# Recognizing a charged helical surface on Aim23

A protein surface rich in charged side chains poses a double problem. Its polar groups are already well served by water, so a binder must offer partners for those it buries while also covering the nonpolar patches between them. The target here is altered inheritance of mitochondria protein 23 (Aim23) from Rhizoctonia solani, and the binder is a helical miniprotein of 66 residues.

Target sequence: MPPLRVPCRRIENNAIPYTYVRLVNSETNRLEPPTRLKDLVASIDLDANFVQLVSTDPPDGGKPLVKIINKHDAAQKERDQKAKKKEQKKAASGRESKEIQLSWNVEPGDLKHKLGKAIKELEKKNLVTISFVPKKGSPLPTRPQMMAKMEMIWNEVKHVATERQDRTVGELSGLMYLQGLGRKEDAK

Starting binder: SDELYRRMRRMASKFYDFMDKNGGKFDEEFYKFLREMLKDASPEEKEFIKNMVEEYRREMKRERNQ

Structure prediction before any mutation:
């Protein structure tokens, strides 16, 4: 599985190599008419903002797309993301990891048993990865069926877990990445 | 795409929250809710919602039959 292409980073303002661009309106998510990059950059307060290249190949085949980014908001967002990532990494440190495999059409008894094991591990604040695989002789699920099954499973475990990363949904398999919250204190 | 994934996650959250408040009932309020959820849904999102309802209905039937 090849990685996605590297995004347009560190290409800002007049370093953008296009004479004409279209501004993405941040309020409506619609494209403004084409404008000269030079005029756009001159029209903003560069002490507080910058123009960022977003796409060189827009879906309509038109001019490259840019956005106006507020430096303060961008810096704050980056700090918030770093703090969140650091906290997630710290919370995962020193935990045991358990893998639990289900078929997409798992029988209810087997499902109950395996979810019980997952819940026990999550109550210990451990990590659980649930893998979903096809079963020989069974019809292959569609992507919407896979996602619906994963949501049902998530609803069963969300009281003792968070998802430490987005799910992986491939053509034949799926992965859910759970981090245990521990046993909730009973206040009733 | 990431946007489709996130939309489906929001739809699922709304569905399960509604069913929890509605006591798991497939009544007139459920069909009003379902109609609203389907209103602007793409074909793939509609299939996802259909399967989510089917998964929930199966679980409710199993619980009733013990």
């Amino acid at each position: 599985m090849p990685p996605l292409r590297v995004p347009c980073r560190r290409i800002e303002n007049n370093a953008i190599p296009y004479t004409y661009v279209r501004l993405v309106n941040s309020e409506t998510n619609r494209l403004e008419p084409p404008t000269r990059l030079k005029d756009l950059v001159a029209s903003i307060d560069l002490d507080a903002n910058f123009v960022q290249l977003v796409s060189t190949d827009p879906p309509d085949g038109g001019k490259p797309l840019v956005k106006i980014i507020n430096k303060h908001d961008a810096a704050q967002k980056e700090r918030d993301q770093k703090a969140k990532k650091k906290e997630q990494k710290k919370a995962a440190s020193g935990r045991e990891s358990k893998e639990i495999q289900l078929s997409w059409n798992v029988e209810p008894g087997d499902l109950k048993h395996k979810l019980g094991k997952a819940i026990k591990e999550l109550e210990k604040k451990n990590l659980v990865t649930i893998s979903f695989v096809p079963k020989k002789g069974s019809p292959l699920p569609t992507r919407p069926q896979m996602m619906a099954k994963m949501e049902m499973i998530w609803n069963e475990v969300k009281h003792v877990a968070t998802e430490r990363q987005d799910r992986t949904v491939g053509e034949l398999s799926g992965l859910m990445y759970l981090q245990g919250l521990g046993r909730k204190e009973d206040a009733k | 795409s990431d946007e489709l994934y996130r939309r489906m996650r929001r739809m699922a959250s709304k569905f399960y929250d509604f069913m929890d408040k509605n006591g798991g009932k497939f009544d007139e309020e459920f069909y009003k809710f379902l109609r609203e959820m389907l209103k602007d849904a793409s074909p793939e999102e509609k299939e996802f919602i259909k399967n989510m309802v089917e998964e929930y209905r199966r679980e409710m039937k199993r619980e009733r039959n013990q």

All structures and binding effects are computed rather than measured, and may be mistaken.

Helices 1 and 3 of the binder lie against a target helix bearing P144, M147, A148 and E151, and helix 1 also reaches target E163, D166 and R167. Below, residues belong to the binder unless assigned to the target. Each variant is made from the running best and compared with it, and replacements carry forward only where stated.

## 1. Y16F

What Y16F does to predicted binding is weaken it. On helix 1, Y16 rests against target E151 and N155. Phenylalanine keeps both and adds target M152, but Y5 loses its hydrogen bond to the backbone of target R167. The tyrosine hydroxyl may suit these polar neighbors better than a bare ring does.

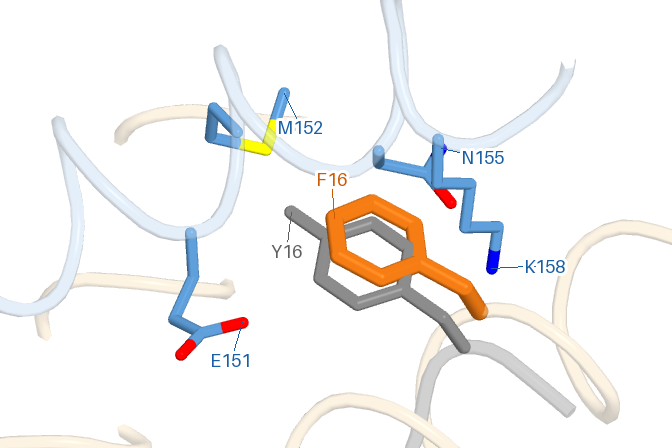
Y16F, with the old side chain gray, the new one orange, and target E151, M152, N155 and K158 blue. Only one of the repeated predictions is pictured each time, with dashes for its possible hydrogen bonds; the text follows the consensus of the predictions, so the two can differ.

## 2. D17W

The D17W variant loses much of its predicted affinity. D17, on helix 1, only grazes target K158, yet with tryptophan the binder has no reliable placement. A bulky ring may fit poorly where a small acid sits near a lysine.

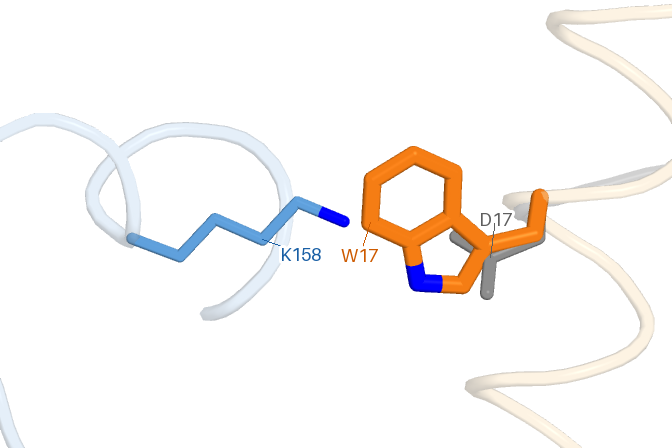
D17W laid onto the earlier pose, beside target K158.

## 3. M52L+E63R

M52L+E63R in the binder strengthens modelled binding. Both positions lie on helix 3. Leucine settles against target A148, which methionine only brushes, and R63 forms a salt bridge with target E156, whereas glutamate has no steady partner. Closer packing, charge pairing or both could be responsible. This variant becomes the running best.

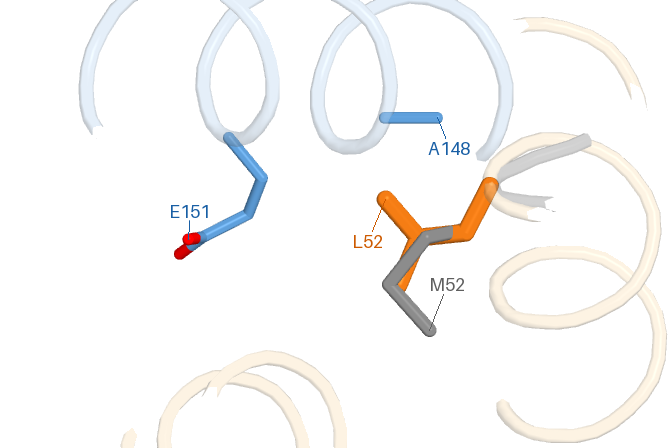
M52L beside target A148 and E151.

## 4. E44D

The predicted effect of E44D is weaker binding. E44, on helix 3, lightly touches target R143 and P144, and aspartate makes no lasting contact. Since the charge is unchanged, the shorter reach is a plausible cause.

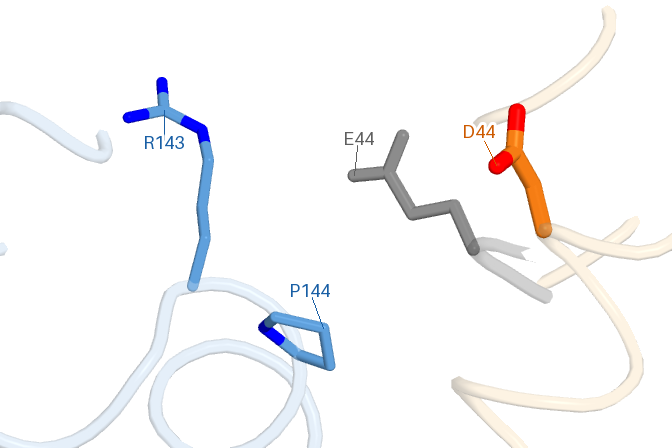
E44D beside target R143 and P144.

## 5. R63F

What R63F does to computed binding is weaken it greatly. The salt bridge to target E156 disappears and the ring finds no steady partner. A new contact between L52 and target E151 does not compensate, which suggests that the charge pair is valuable.

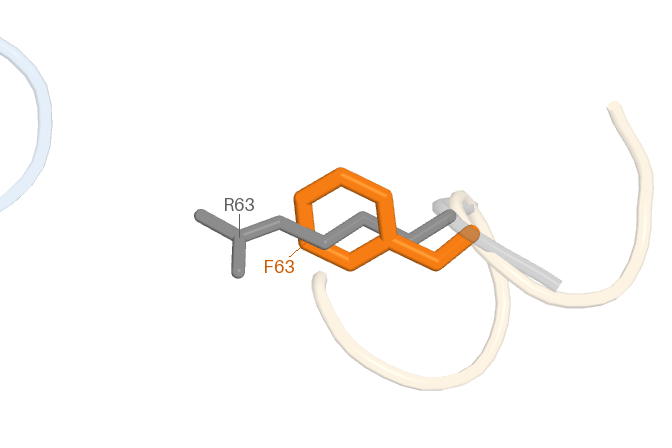
R63F, with the old binder laid onto the new pose.

## 6. E47Q

The E47Q variant suffers a large loss of predicted affinity. On helix 3, E47 hydrogen-bonds to target T142 and leans on target P144. Glutamine keeps only the proline contact, perhaps because a neutral amide is a poorer acceptor than a carboxylate.

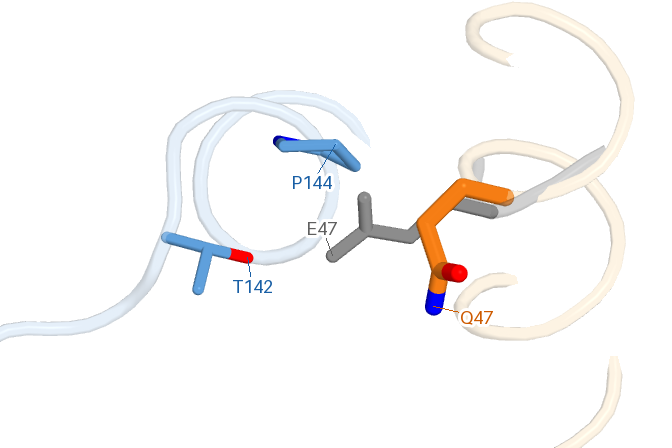
E47Q beside target T142 and P144.

## 7. E44K+R63H

E44K+R63H in the binder sharply weakens modelled binding. K44 still skims target P144 but no longer touches target R143, which may repel it. H63, shorter than arginine and mostly neutral, loses the bridge to target E156. Their shares of the loss cannot be separated.

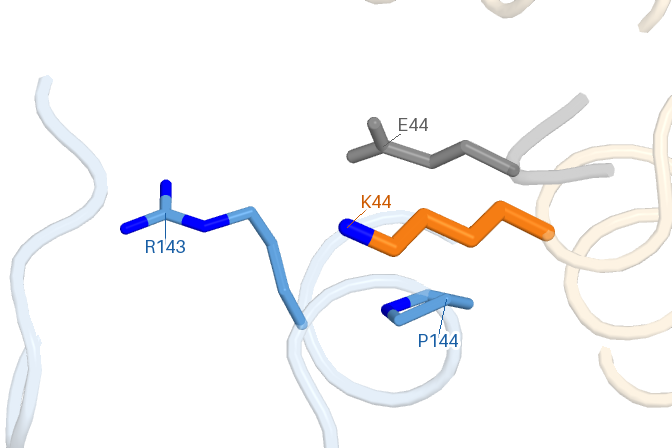
E44K beside target R143 and P144.

## 8. E47W

The expected effect of E47W is weaker binding. Tryptophan stays against target P144 but gives up the hydrogen bond to target T142. Y16 and L52 gain contact with target E151, which may help explain why the loss is smaller than with glutamine.

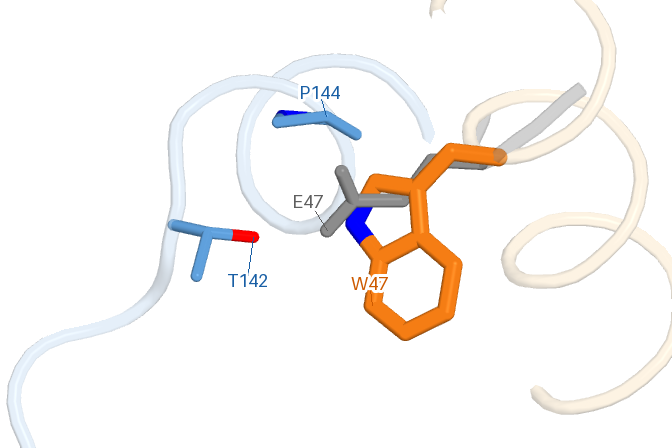
E47W beside target T142 and P144.

## 9. A12N

What A12N does to predicted binding is weaken it severely. A12, on helix 1, sits against target E151. With asparagine the binder adopts a different pose, in which N12 hydrogen-bonds to the backbone of target R9 and touches target I11. The original site probably lacks room for the larger, polar group.

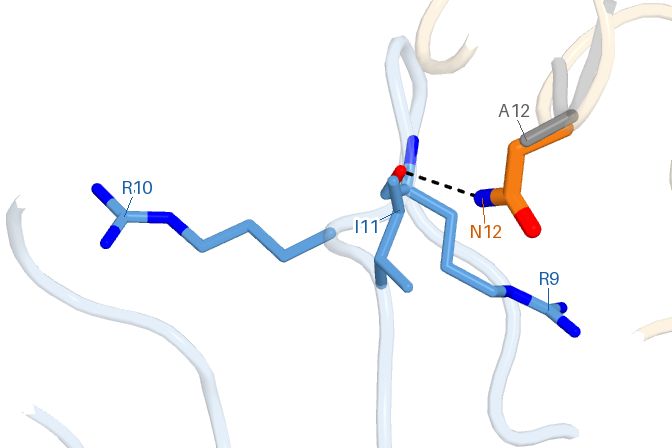
A12N near target R9, R10 and I11, with the old binder laid onto the new pose.

## 10. E44R

The E44R variant loses a great deal of computed affinity. Where glutamate lightly meets target R143 and P144, arginine leaves the binding arrangement uncertain. Repulsion from target R143 is a reasonable inference, consistent with the earlier lysine variant.

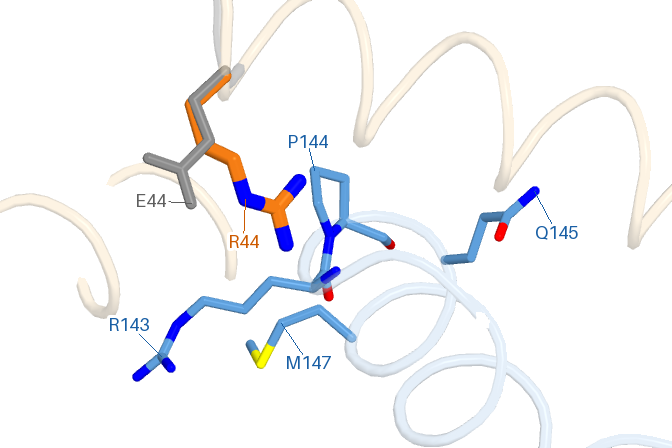
E44R laid onto the earlier pose, near target R143, P144, Q145 and M147.

## 11. M8D+R9F

M8D+R9F in the binder greatly weakens predicted binding. On helix 1, M8 covers target M147, while R9 forms salt bridges with target E151 and E163. The variant yields no dependable complex. Placing a charge against methionine and removing the partner of two acids could each be costly.

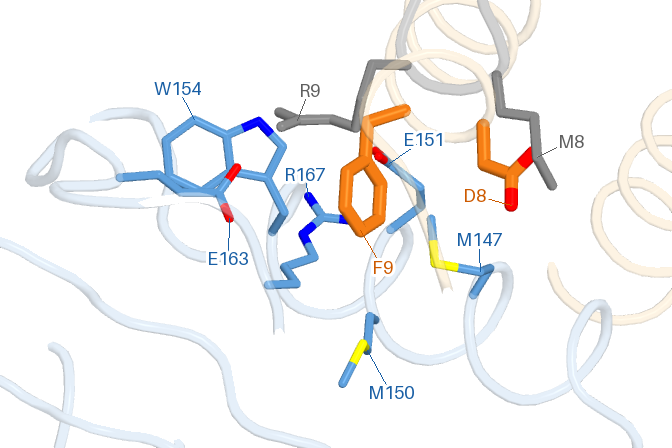
M8D+R9F laid onto the earlier pose, near target M147, E151, E163 and R167.

## 12. R57K

The predicted effect of R57K is stronger binding. Neither side chain at this helix 3 position steadily touches the target. Y16 and L52 gain contact with target E151, but they also do so with E47W, so the contacts leave the gain unexplained. R57K joins the running best.

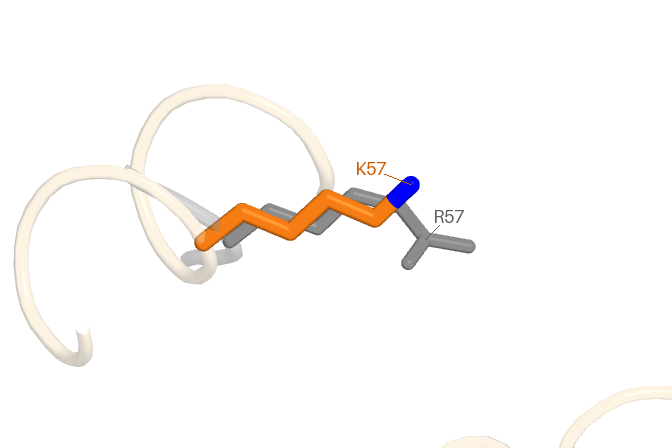
R57K in close-up.

## 13. E47V+L52V

What E47V+L52V does to modelled binding is leave it about as it is. V47 keeps target P144 but loses the bond to target T142, and V52 keeps target A148 but loses target E151. Y5 and F48 also shed contacts. These losses do not explain the neutral result, though it suggests that the hydrogen bond can sometimes be spared. The running best is unchanged.

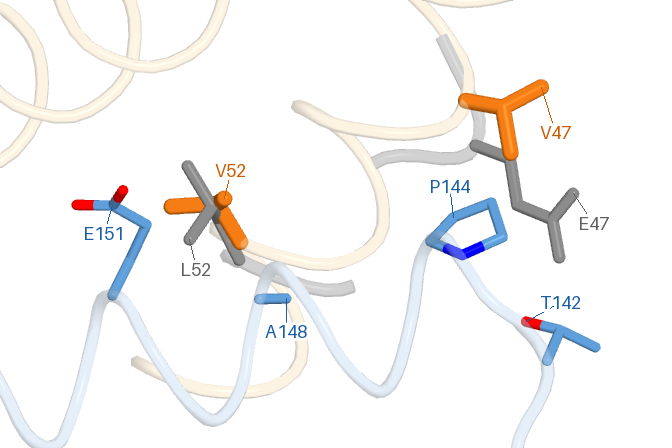
E47V+L52V beside target T142, P144, A148 and E151.

## 14. N51A

The N51A variant gains predicted affinity. On helix 3, alanine touches target Q145 as asparagine does. Elsewhere, F48 now reaches target P144, and binder L4 meets target L4. The smaller side chain may allow closer seating, and alanine also favors helix formation. N51A is carried forward.

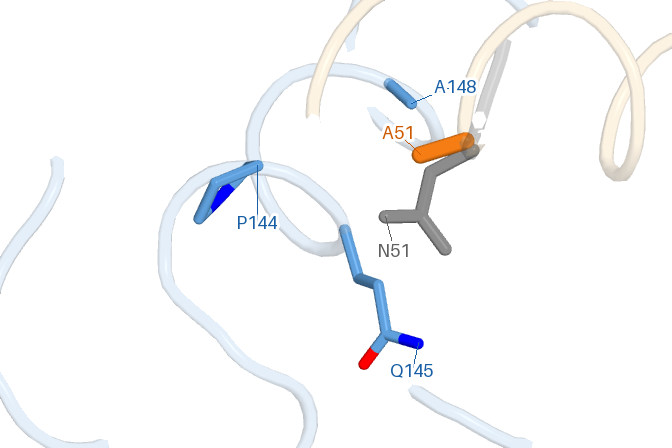
N51A near target P144, Q145 and A148, with the old binder laid onto the new pose.

## 15. Y16L

Y16L in the binder weakens computed binding. Leucine retains target N155 but loses target E151. F48 also parts from that glutamate and binder L4 from target L4, although L52 gains target M152. Together with Y16F, this suggests that the position prefers tyrosine's reach and polar tip.

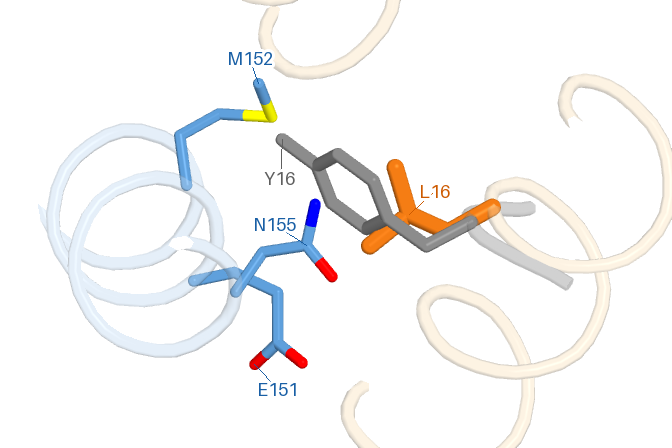
Y16L beside target E151, M152 and N155.

## 16. F48M+L52V

The expected effect of F48M+L52V is much weaker binding. From helix 3, F48 spans target P144, M147, A148 and E151, of which methionine keeps only M147. V52 loses target E151, and E47 loses its bond to target T142. Because L52V is tolerated alongside E47V, the missing ring is a plausible cause, but no variant isolates it.

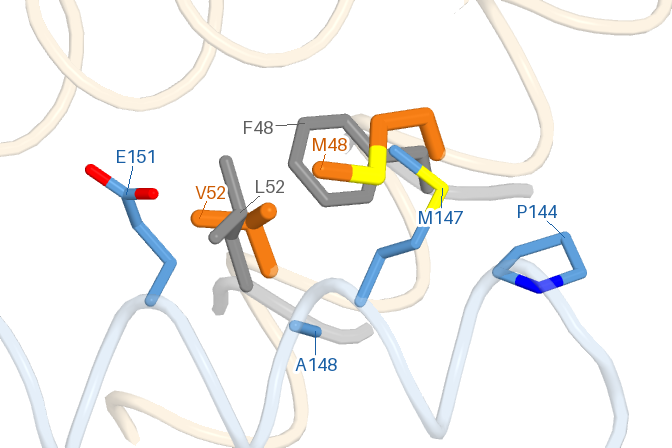
F48M+L52V beside target P144, M147, A148 and E151.

## 17. Y5W

What Y5W does to predicted binding is weaken it. On helix 1, Y5 nestles among target L4, R5, M147, D166 and R167, hydrogen-bonding to the backbone of the last. Tryptophan touches target M147, R167 and V169 and lacks that bond. The larger ring apparently cannot reproduce tyrosine's geometry.

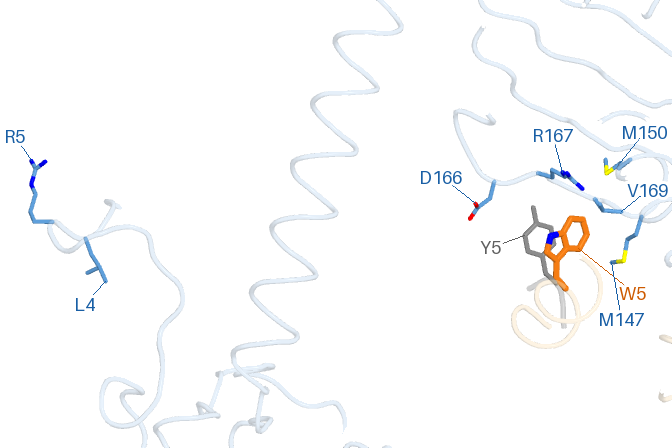
Y5W among target L4, R5, M147, D166, R167 and V169.

## 18. L4F

The L4F variant loses modelled affinity. Near the start of helix 1, binder L4 lies against target L4. Phenylalanine abandons this contact and only grazes target M147, which Y5 no longer covers. The ring may disturb the seating of this end of the helix.

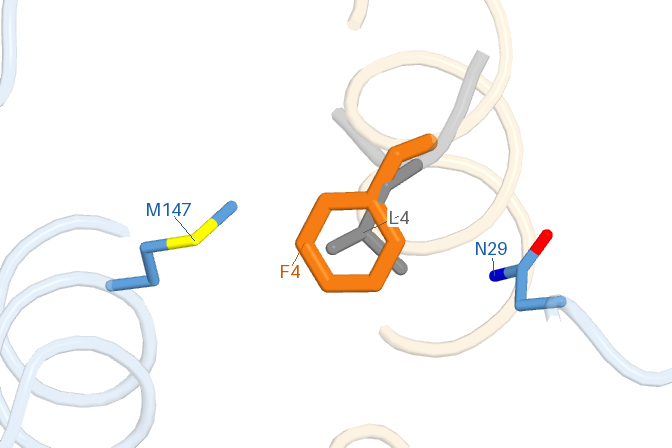
L4F near target N29 and M147, with the old binder laid onto the new pose.

## What the target asks of a binder

The best design overall carries N51A+M52L+R57K+E63R. It is predicted to bind far better than the starting binder, through a confidently modelled interface.

Final binder: SDELYRRMRRMASKFYDFMDKNGGKFDEEFYKFLREMLKDASPEEKEFIKALVEEYKREMKRRRNQ

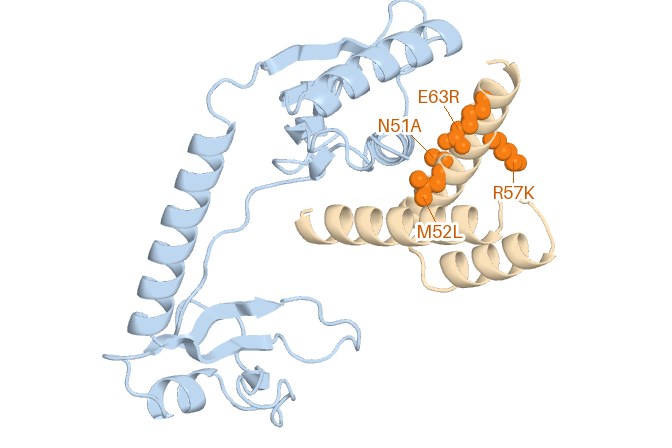
The final complex, with the target pale blue, the binder pale orange, and side chains that differ from the start as orange spheres.

The predictions favor a closely fitted nonpolar center over target P144, M147 and A148, supplied here by M8, F48 and L52, although these are varied only in pairs with other positions. Small side chains are favored beside it, with alanine at 12 against target E151 and at 51 against target Q145. Tyrosine is preferred at 5 and 16, and leucine at 4.

Around this center, the predictions favor complementary charges and polar partners: R9 with target E151 and E163, R63 with target E156, and a full-length glutamate at 44 near target R143. Glutamate also suits position 47, beside target T142, though valine is tolerated together with V52. Lysine is preferred to arginine at 57 for no evident contact reason.

The changes predicted to be worth avoiding are a positive charge at 44, a larger polar group at 12, loss of the salt-bridging arginines, and bulkier rings at 4, 5, 17 or 47.